# Reading the interface of a minibinder against a DUF190 protein

The surface covered by the binder is a stretch of largely hydrophobic β-sheet, bordered by acidic residues, loops and leucine-rich helical turns. It belongs to a DUF190 domain-containing protein from Actinomycetes.

Target sequence: MRPTGPALRVTIFIGENDTWHHKPLHSEIVHRAHAAGLAGASVFRGIEGFGASSLIHTSRLLSLSEDLPVAVVIVDTEERVRAFLPQLDELVAEGLVILDDCEVVRYVGRGPKEPR

Starting minibinder, 93 residues: SPKLSKKQQEELAKETEESMAKGVDLIKQLSGKDPEASALKIEIGFFVMFLRSAFAPEKLSKIPVEDLDEIREFQKENIEEFKKKAEEIKARN

Computed backbone of the complex, before any changes:
Amino acid sequence: MRPTGPALRVTIFIGENDTWHHKPLHSEIVHRAHAAGLAGASVFRGIEGFGASSLIHTSRLLSLSEDLPVAVVIVDTEERVRAFLPQLDELVAEGLVILDDCEVVRYVGRGPKEPR
Amino acid sequence: SPKLSKKQQEELAKETEESMAKGVDLIKQLSGKDPEASALKIEIGFFVMFLRSAFAPEKLSKIPVEDLDEIREFQKENIEEFKKKAEEIKARN
Repeated sequence: MRPTGPALRVTIFIGENDTWHHKPLHSEIVHRAHAAGLAGASVFRGIEGFGASSLIHTSRLLSLSEDLPVAVVIVDTEERVRAFLPQLDELVAEGLVILDDCEVVRYVGRGPKEPR
Repeated sequence: SPKLSKKQQEELAKETEESMAKGVDLIKQLSGKDPEASALKIEIGFFVMFLRSAFAPEKLSKIPVEDLDEIREFQKENIEEFKKKAEEIKARN
């Protein structure tokens, strides 16, 4: 991955209790992203929000679901993200995968530790 | 409380699938380069996946009849709001 510049953000919407081979699906996606050498993967819940959606305004209906959606977010180069998409095709049978252009403004990795 | 009849369950399942499909279609129409479009796609994504979970066919038999109107209004209002915002975004681009 280049330290800065153009990147893709892939957002994978699935249920928090979705499984793959008896394991949490979100965990399997994160594991495979790590094994593929992607820069990172994070799992997010929609706890609260605003904007065009009125989900906050209908919070009573949220109690009807025991299985809330989560989003797995990965940011990497277009090449690495697109190379990963076939694994998402396998893993995400019932879900939503979206791509957005973004820019990595700063990326500060861990360097080698200096001798003490 | 009385639960949805089998006919009401079938109607709601069909309506829910239609609402999810409308949400996905709106996502397909939105550009990834406009920050407002990107934010709206995230909101629609959570909405679609909430519908998938909360109103999955196997859960519909547990829904009280008195909740049916609120559920339909919730889906309709959110879809109309998403459409309105998507049109505003497209008009600027």

Every structure and outcome here is computed, and none comes from a binding measurement.

At the start, binder helix 2 lies across the sheet, reaching from target Asp100 past Phe13 to Pro69, while helix 4 meets target Arg60, Leu61 and Leu64. Each round makes two substitutions in the current lead, the best design so far, and is judged against it.

## Round 1

What do G45N and F55Y, both in helix 2, do to the starting design?

The calculation disfavors them. Binder Gly45 lies just within reach of target Phe13 and Leu96, and binder Phe55 rests on target Leu64. The variant cannot be placed reliably, so its contacts are unknown. Asparagine may need room that glycine does not, although the tyrosine could share the blame.

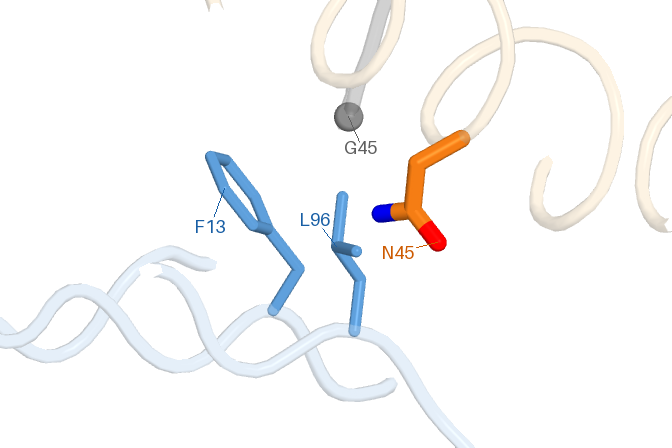
G45N beside target Phe13 and Leu96, with the old residue gray, the new one orange and target residues blue. Throughout, dashed lines are the polar contacts of just the one model drawn; the text goes by what most predictions agree on, which may be fewer bonds.

## Round 2

How do L40Y in helix 2 and F82N in helix 4 fare?

They make no real difference and are not kept. Binder position 40 has no lasting contact with either side chain, and Asn82 gains only a brush with target Ala52. Both appear peripheral in this design.

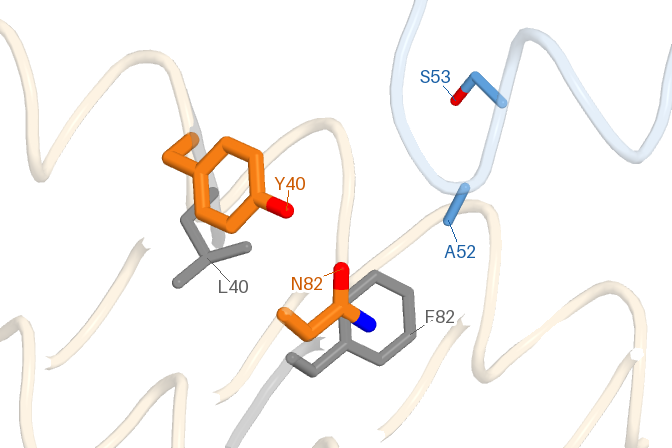
F82N and L40Y, with target Ala52 and Ser53.

## Round 3

What follows from two new tyrosines, G32Y in a loop and G45Y in helix 2?

This pair is strongly disfavored. Binder Gly32 grazes target Asp100 and Asp101, much as Gly45 grazes target Phe13 and Leu96. With rings at both sites, no dependable binding arrangement emerges. Crowding against the sheet is a plausible cause at either one.

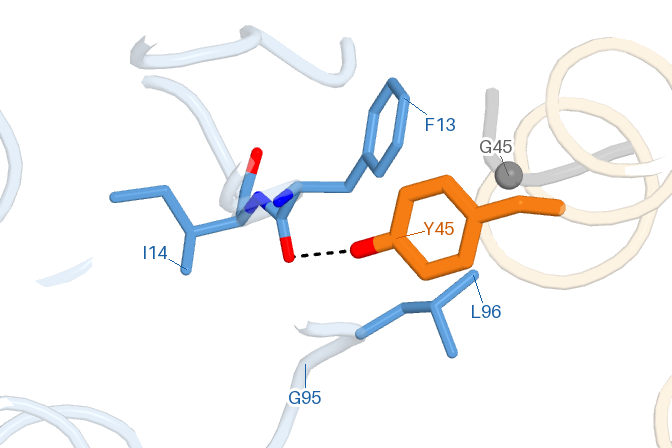
G45Y among target Phe13, Ile14, Gly95 and Leu96.

## Round 4

What happens when lysines become aromatic, through K33Y in the loop and K85W in helix 4?

The calculation disfavors this by a wide margin. Binder Lys33 only skims target Asp101, and binder Lys85 only skims target Ala52. The variant's placement is uncertain, and such light contacts do not explain so large a drop.

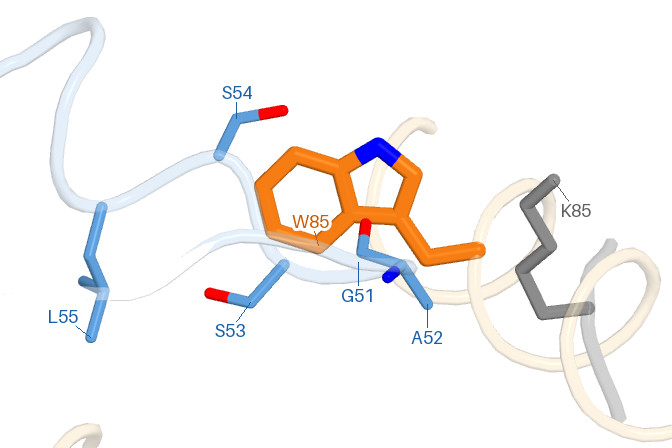
K85W, with the variant overlaid on the earlier design's pose, near target Gly51 through Leu55.

## Round 5

How does helix 4 respond to E70Y and N78S?

The result is level with the current lead, which stays. Binder Glu70 forms a salt bridge with target Arg60 and leans on Leu61. The tyrosine lies against both, and also against target His57, whose backbone it hydrogen-bonds. These contacts may offset the lost charge pair. Binder position 78 remains marginal.

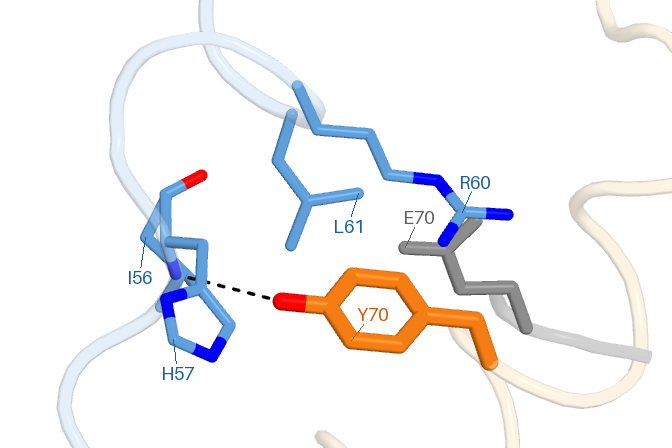
E70Y with target Ile56, His57, Arg60 and Leu61.

## Round 6

What comes of E43D and S53T in helix 2?

The calculation favors the pair, and it becomes the current lead. Binder Thr53 keeps serine's packing and backbone hydrogen bond with target Asp67 but drops the bond to target Ser65. The shorter binder Asp43 leaves target Gly51 and only grazes target Ser53 and Leu55. The contacts show no obvious gain, and neither substitution can be credited alone.

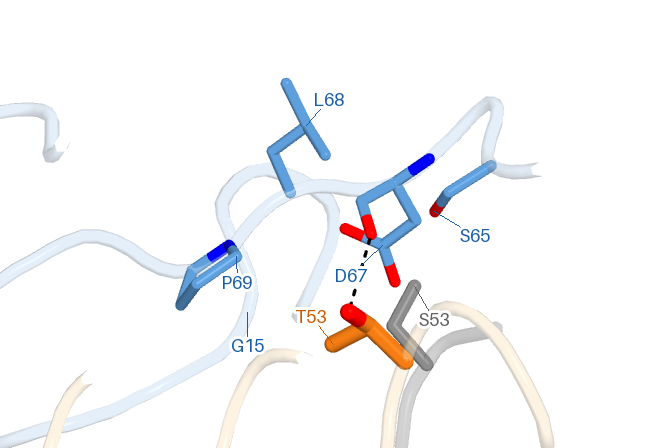
S53T with target Ser65, Asp67, Leu68 and Pro69.

## Round 7

How do F46Y and M49Y, in the middle of helix 2, compare?

They are disfavored. Binder Phe46 sits among target Phe13, Gly46, Pro69, Val70 and Ala71. Tyrosine keeps target Phe13 and Pro69 but trades the rest for Ile56 and His57, perhaps because its hydroxyl suits that nonpolar site poorly. Binder Tyr49 leaves target Gly95 and adds hydrogen bonds to target Asp18 and the Gly15 backbone, which do not rescue the pair.

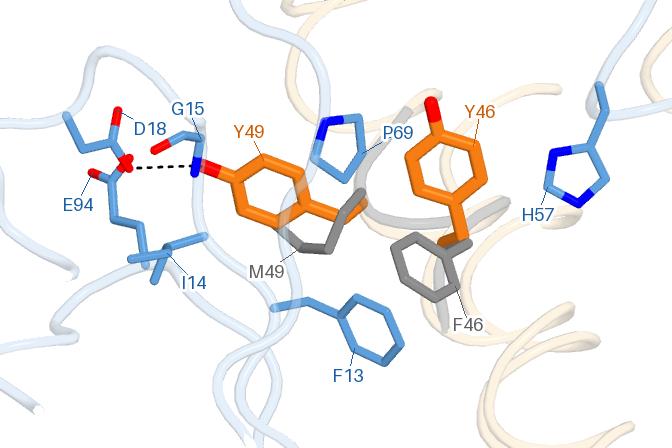
M49Y and F46Y with target Phe13, Gly15, Asp18, His57 and Pro69.

## Round 8

What if helix 4 loses two negative charges, through E70Q and E81S?

The calculation is indifferent, so the lead stands. Binder Gln70 still touches target Leu61 but loses glutamate's links to target Thr58 and Arg60. Binder Glu66 picks up a salt bridge to that arginine, which may compensate. Binder position 81 has no consistent partner before or after.

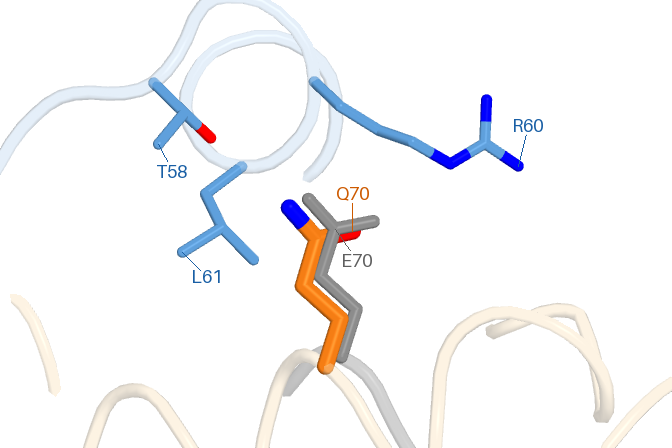
E70Q with target Thr58, Arg60 and Leu61.

## Round 9

Where do K41V in helix 2 and N78I in helix 4 leave the design?

The variant is disfavored. Binder Val41 meets target Ile98 but cannot make lysine's salt bridge to target Asp100, and binder Ser38 loses its hydrogen bond there too. Binder Ile78 trades asparagine's bond to the target Ile56 backbone for contact with Ser54. The new packing seems a poor exchange for these polar links.

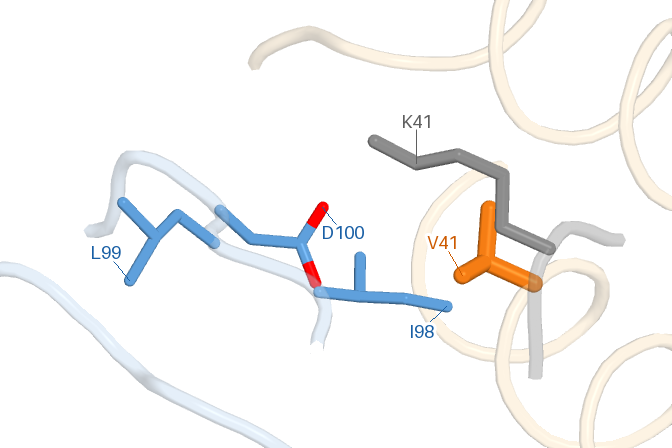
K41V with target Ile98, Leu99 and Asp100.

## Round 10

What is the effect of G45I in helix 2 with E70D in helix 4?

It is heavily disfavored, and the model finds no trustworthy placement. In the lead, binder Glu70 engages target Thr58, Arg60 and Leu61, yet tyrosine and glutamine are tolerated there. Suspicion therefore falls on binder Ile45, whose branched side chain may not fit over target Phe13 and Leu96.

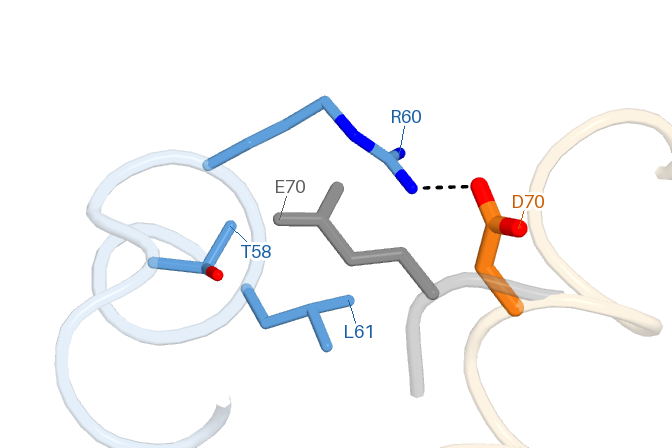
E70D with target Thr58, Arg60 and Leu61.

## Round 11

How do I27W in helix 1 and I42L in helix 2 turn out?

The calculation disfavors them. Binder Trp27 settles against target Ile98, which isoleucine only brushes. However, binder Leu42 keeps target Phe13 while losing Thr11, and the hydrogen bond from binder Ser38 to target Asp100 disappears. Either change of shape might disturb how helix 2 sits on the sheet.

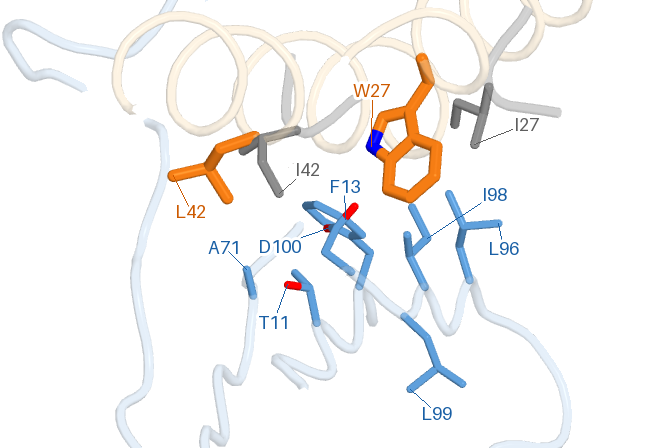
I42L and I27W with target Thr11, Phe13, Ile98 and Asp100.

## Round 12

What do D43S and F50E do in helix 2?

The outcome is essentially unchanged, and the lead stays. Binder Ser43 gives up only faint contacts. Binder Glu50 retains target Pro69 but loses phenylalanine's contacts with target Leu62 and Leu68, while binder Ile71 leaves target Leu64. A new backbone hydrogen bond between binder Gly32 and target Asp101 may help balance these losses.

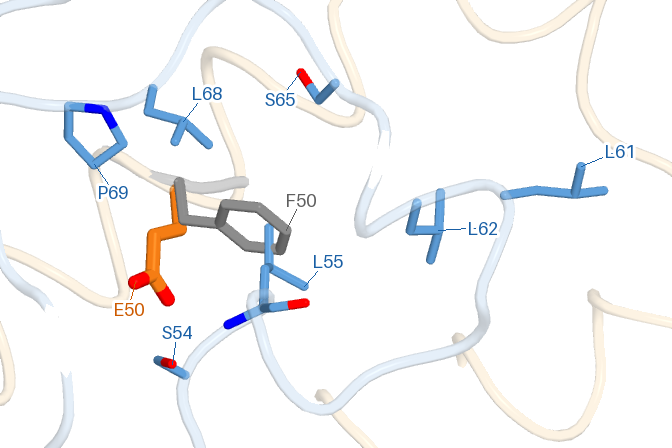
F50E with target Leu61, Leu62, Leu68 and Pro69.

## Round 13

How does helix 2 take S38H together with R52V?

The pair is neither favored nor disfavored, and is not carried forward. Binder His38 preserves serine's hydrogen bond to target Asp100 and adds one to target Arg9. Binder Val52 still touches target Glu94, but lacks arginine's bond to that backbone and its salt bridge to target Asp18. Gain and loss may cancel.

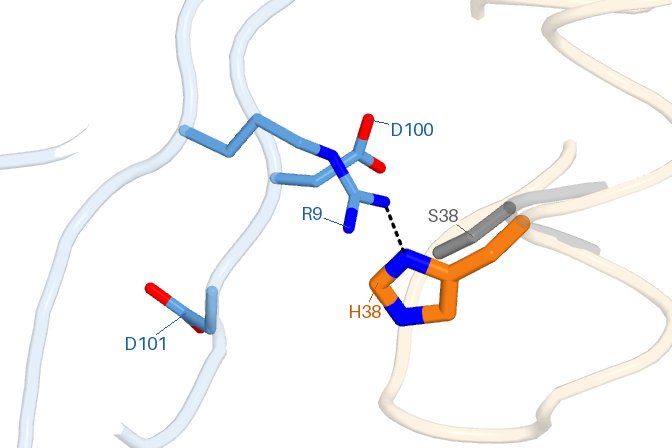
S38H with target Arg9, Asp100 and Asp101.

## Round 14

What results from D67M and F74W in helix 4?

This variant is favored and takes over as the current lead. Binder Met67 exchanges aspartate's salt bridge with target Arg60 for packing against Arg60 and Leu64. Binder Trp74 keeps target Leu61, trades His57 for Leu55, and hydrogen-bonds to the target Ser54 backbone. Larger nonpolar side chains plausibly suit this leucine-rich patch, though new hydrogen bonds elsewhere, including binder Gly32 to target Asp101, may contribute.

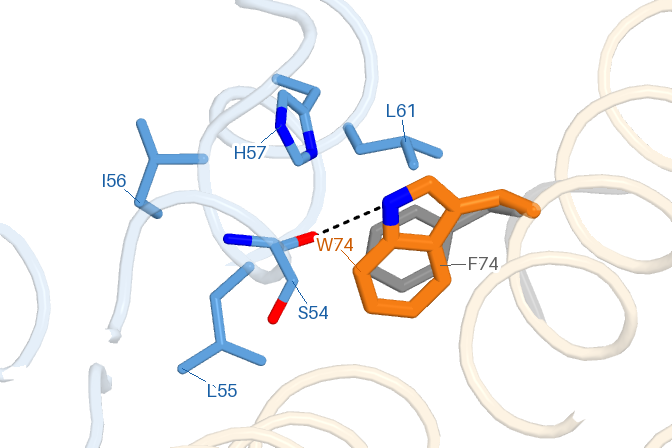
F74W with target Ser54, Leu55, His57 and Leu61.

## Round 15

How do F47I in helix 2 and W74R in helix 4 measure up?

They roughly tie with the lead, which is retained. Binder Arg74 loses tryptophan's contacts with target Ser54 and Leu55 but lies against target Ile56 and Leu61, presumably using its long aliphatic stem. Binder Ile47 meets target Leu55 more fully than phenylalanine does, possibly making up the difference.

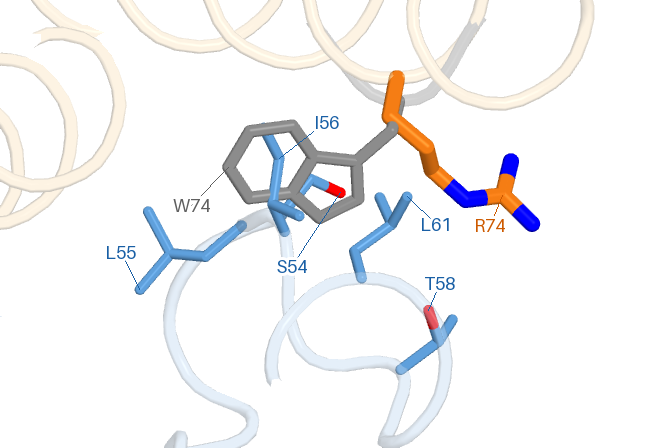
W74R with target Ser54, Leu55, Ile56 and Leu61.

## Round 16

What happens with I27V in helix 1 and F46W in helix 2?

The calculation favors them, and both join the current lead. Binder Trp46 has the same partners as the phenylalanine it replaces: target Phe13, Arg45, Gly46, Pro69, Val70 and Ala71. Its larger ring may fill the site better. Credit is uncertain, since binder Val27 also firms up a glancing contact with target Ile98, and binder Lys59 gains a salt bridge to target Asp67.

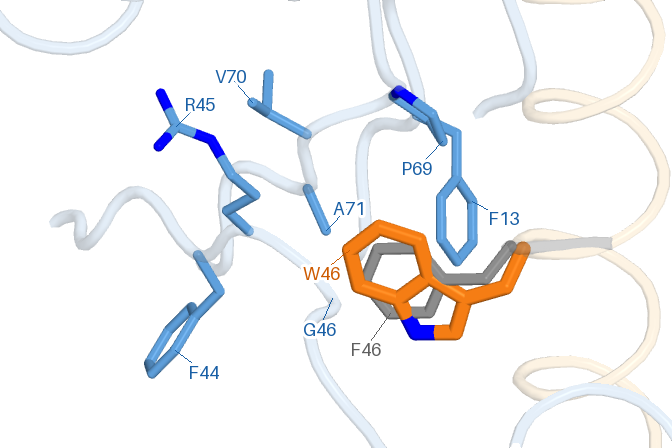
F46W with target Phe13, Arg45, Gly46, Pro69, Val70 and Ala71.

## Round 17

What is the verdict on K41H in helix 2 and E70L in helix 4?

The combination is disfavored. Binder His41 hydrogen-bonds to target Asp100, but lacks lysine's salt bridge there and its bond to the target Leu99 backbone. Binder Leu70 replaces a salt bridge to target Arg60 with packing against His57, Arg60 and Leu61. Because rounds 5 and 8 tolerate an uncharged position 70, losing the lysine is the likelier cause.

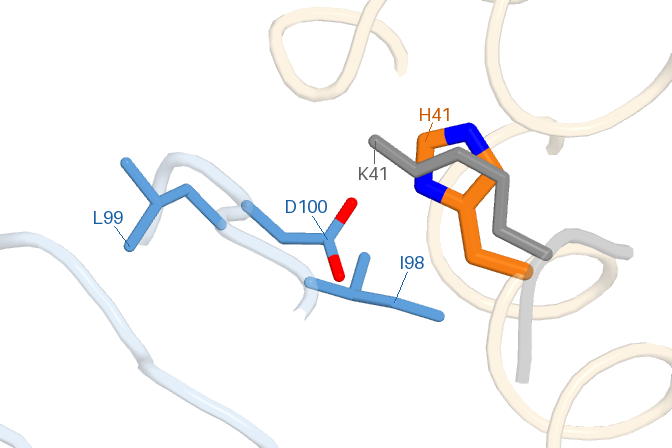
K41H with target Ile98, Leu99 and Asp100.

## Round 18

How do S38R in helix 2 and E81Y in helix 4 fare?

The calculation disfavors the pair. Binder Arg38 touches target Asp100 without serine's hydrogen bond, and binder Gly32 and Lys33 both lose their links to target Asp101. The long arginine may displace that loop. Binder Tyr81 keeps target Ala52 and adds a bond to the target Gly51 backbone, evidently without enough benefit.

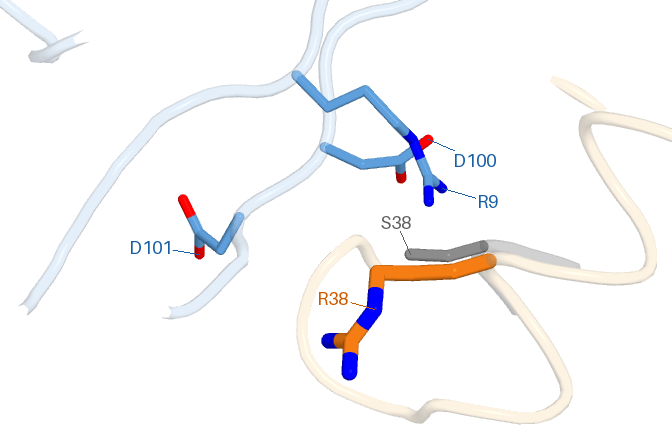
S38R with target Arg9, Asp100 and Asp101.

## Round 19

What do G32S in the loop and M49A in helix 2 change?

The result is about even, so the lead remains. Binder Ser32 keeps glycine's backbone bond to target Asp101. Binder Ala49 still meets target Phe13 and Pro69 but loses methionine's reach to Ile14 and Gly95. A new salt bridge from binder Arg52 to target Glu94 may compensate.

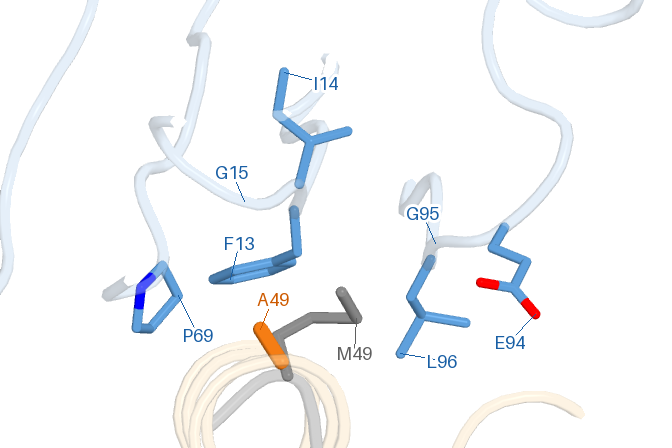
M49A with target Phe13, Ile14, Pro69 and Gly95.

## What this target asks of a binder

The best design is the lead from round 16, which the calculation strongly favors over the start. It carries I27V, E43D, F46W, S53T, D67M and F74W, and its interface is predicted with confidence.

Final sequence: SPKLSKKQQEELAKETEESMAKGVDLVKQLSGKDPEASALKIDIGWFVMFLRTAFAPEKLSKIPVEMLDEIREWQKENIEEFKKKAEEIKARN

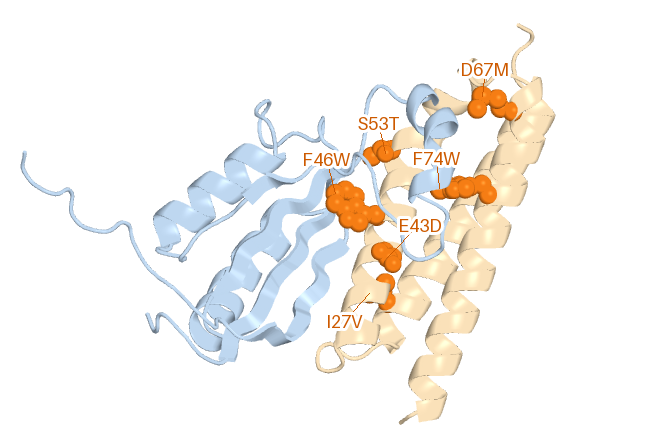
The final complex, with the target pale blue, the binder pale orange and side chains that differ from the start as orange spheres.

Substitutions always come in pairs here, so lessons about single positions are inferences. At the center, the predictions favor a large, mostly nonpolar ring at binder position 46, with tryptophan against target Phe13 and Pro69. Binder Ile42 and Thr53 flank it. Position 45 is best left as glycine, since every variant with a side chain there lacks a reliable placement.

At the acidic edge, the predictions favor binder Lys41 paired with target Asp100, a hydrogen-bonding serine or histidine at binder position 38, and a small residue at 32 whose backbone can meet target Asp101. On the leucine-rich patch they favor binder Met67 together with Trp74, though arginine at 74 is tolerated alongside Ile47. Binder positions 49, 50, 52 and 70 also touch the target, but each accepts a quite different side chain in at least one pairing.

The changes to avoid, by these predictions, are adding bulk at binder position 45, placing tyrosines at 46 and 49 together, making both Lys33 and Lys85 aromatic, and giving up the polar links to target Asp100.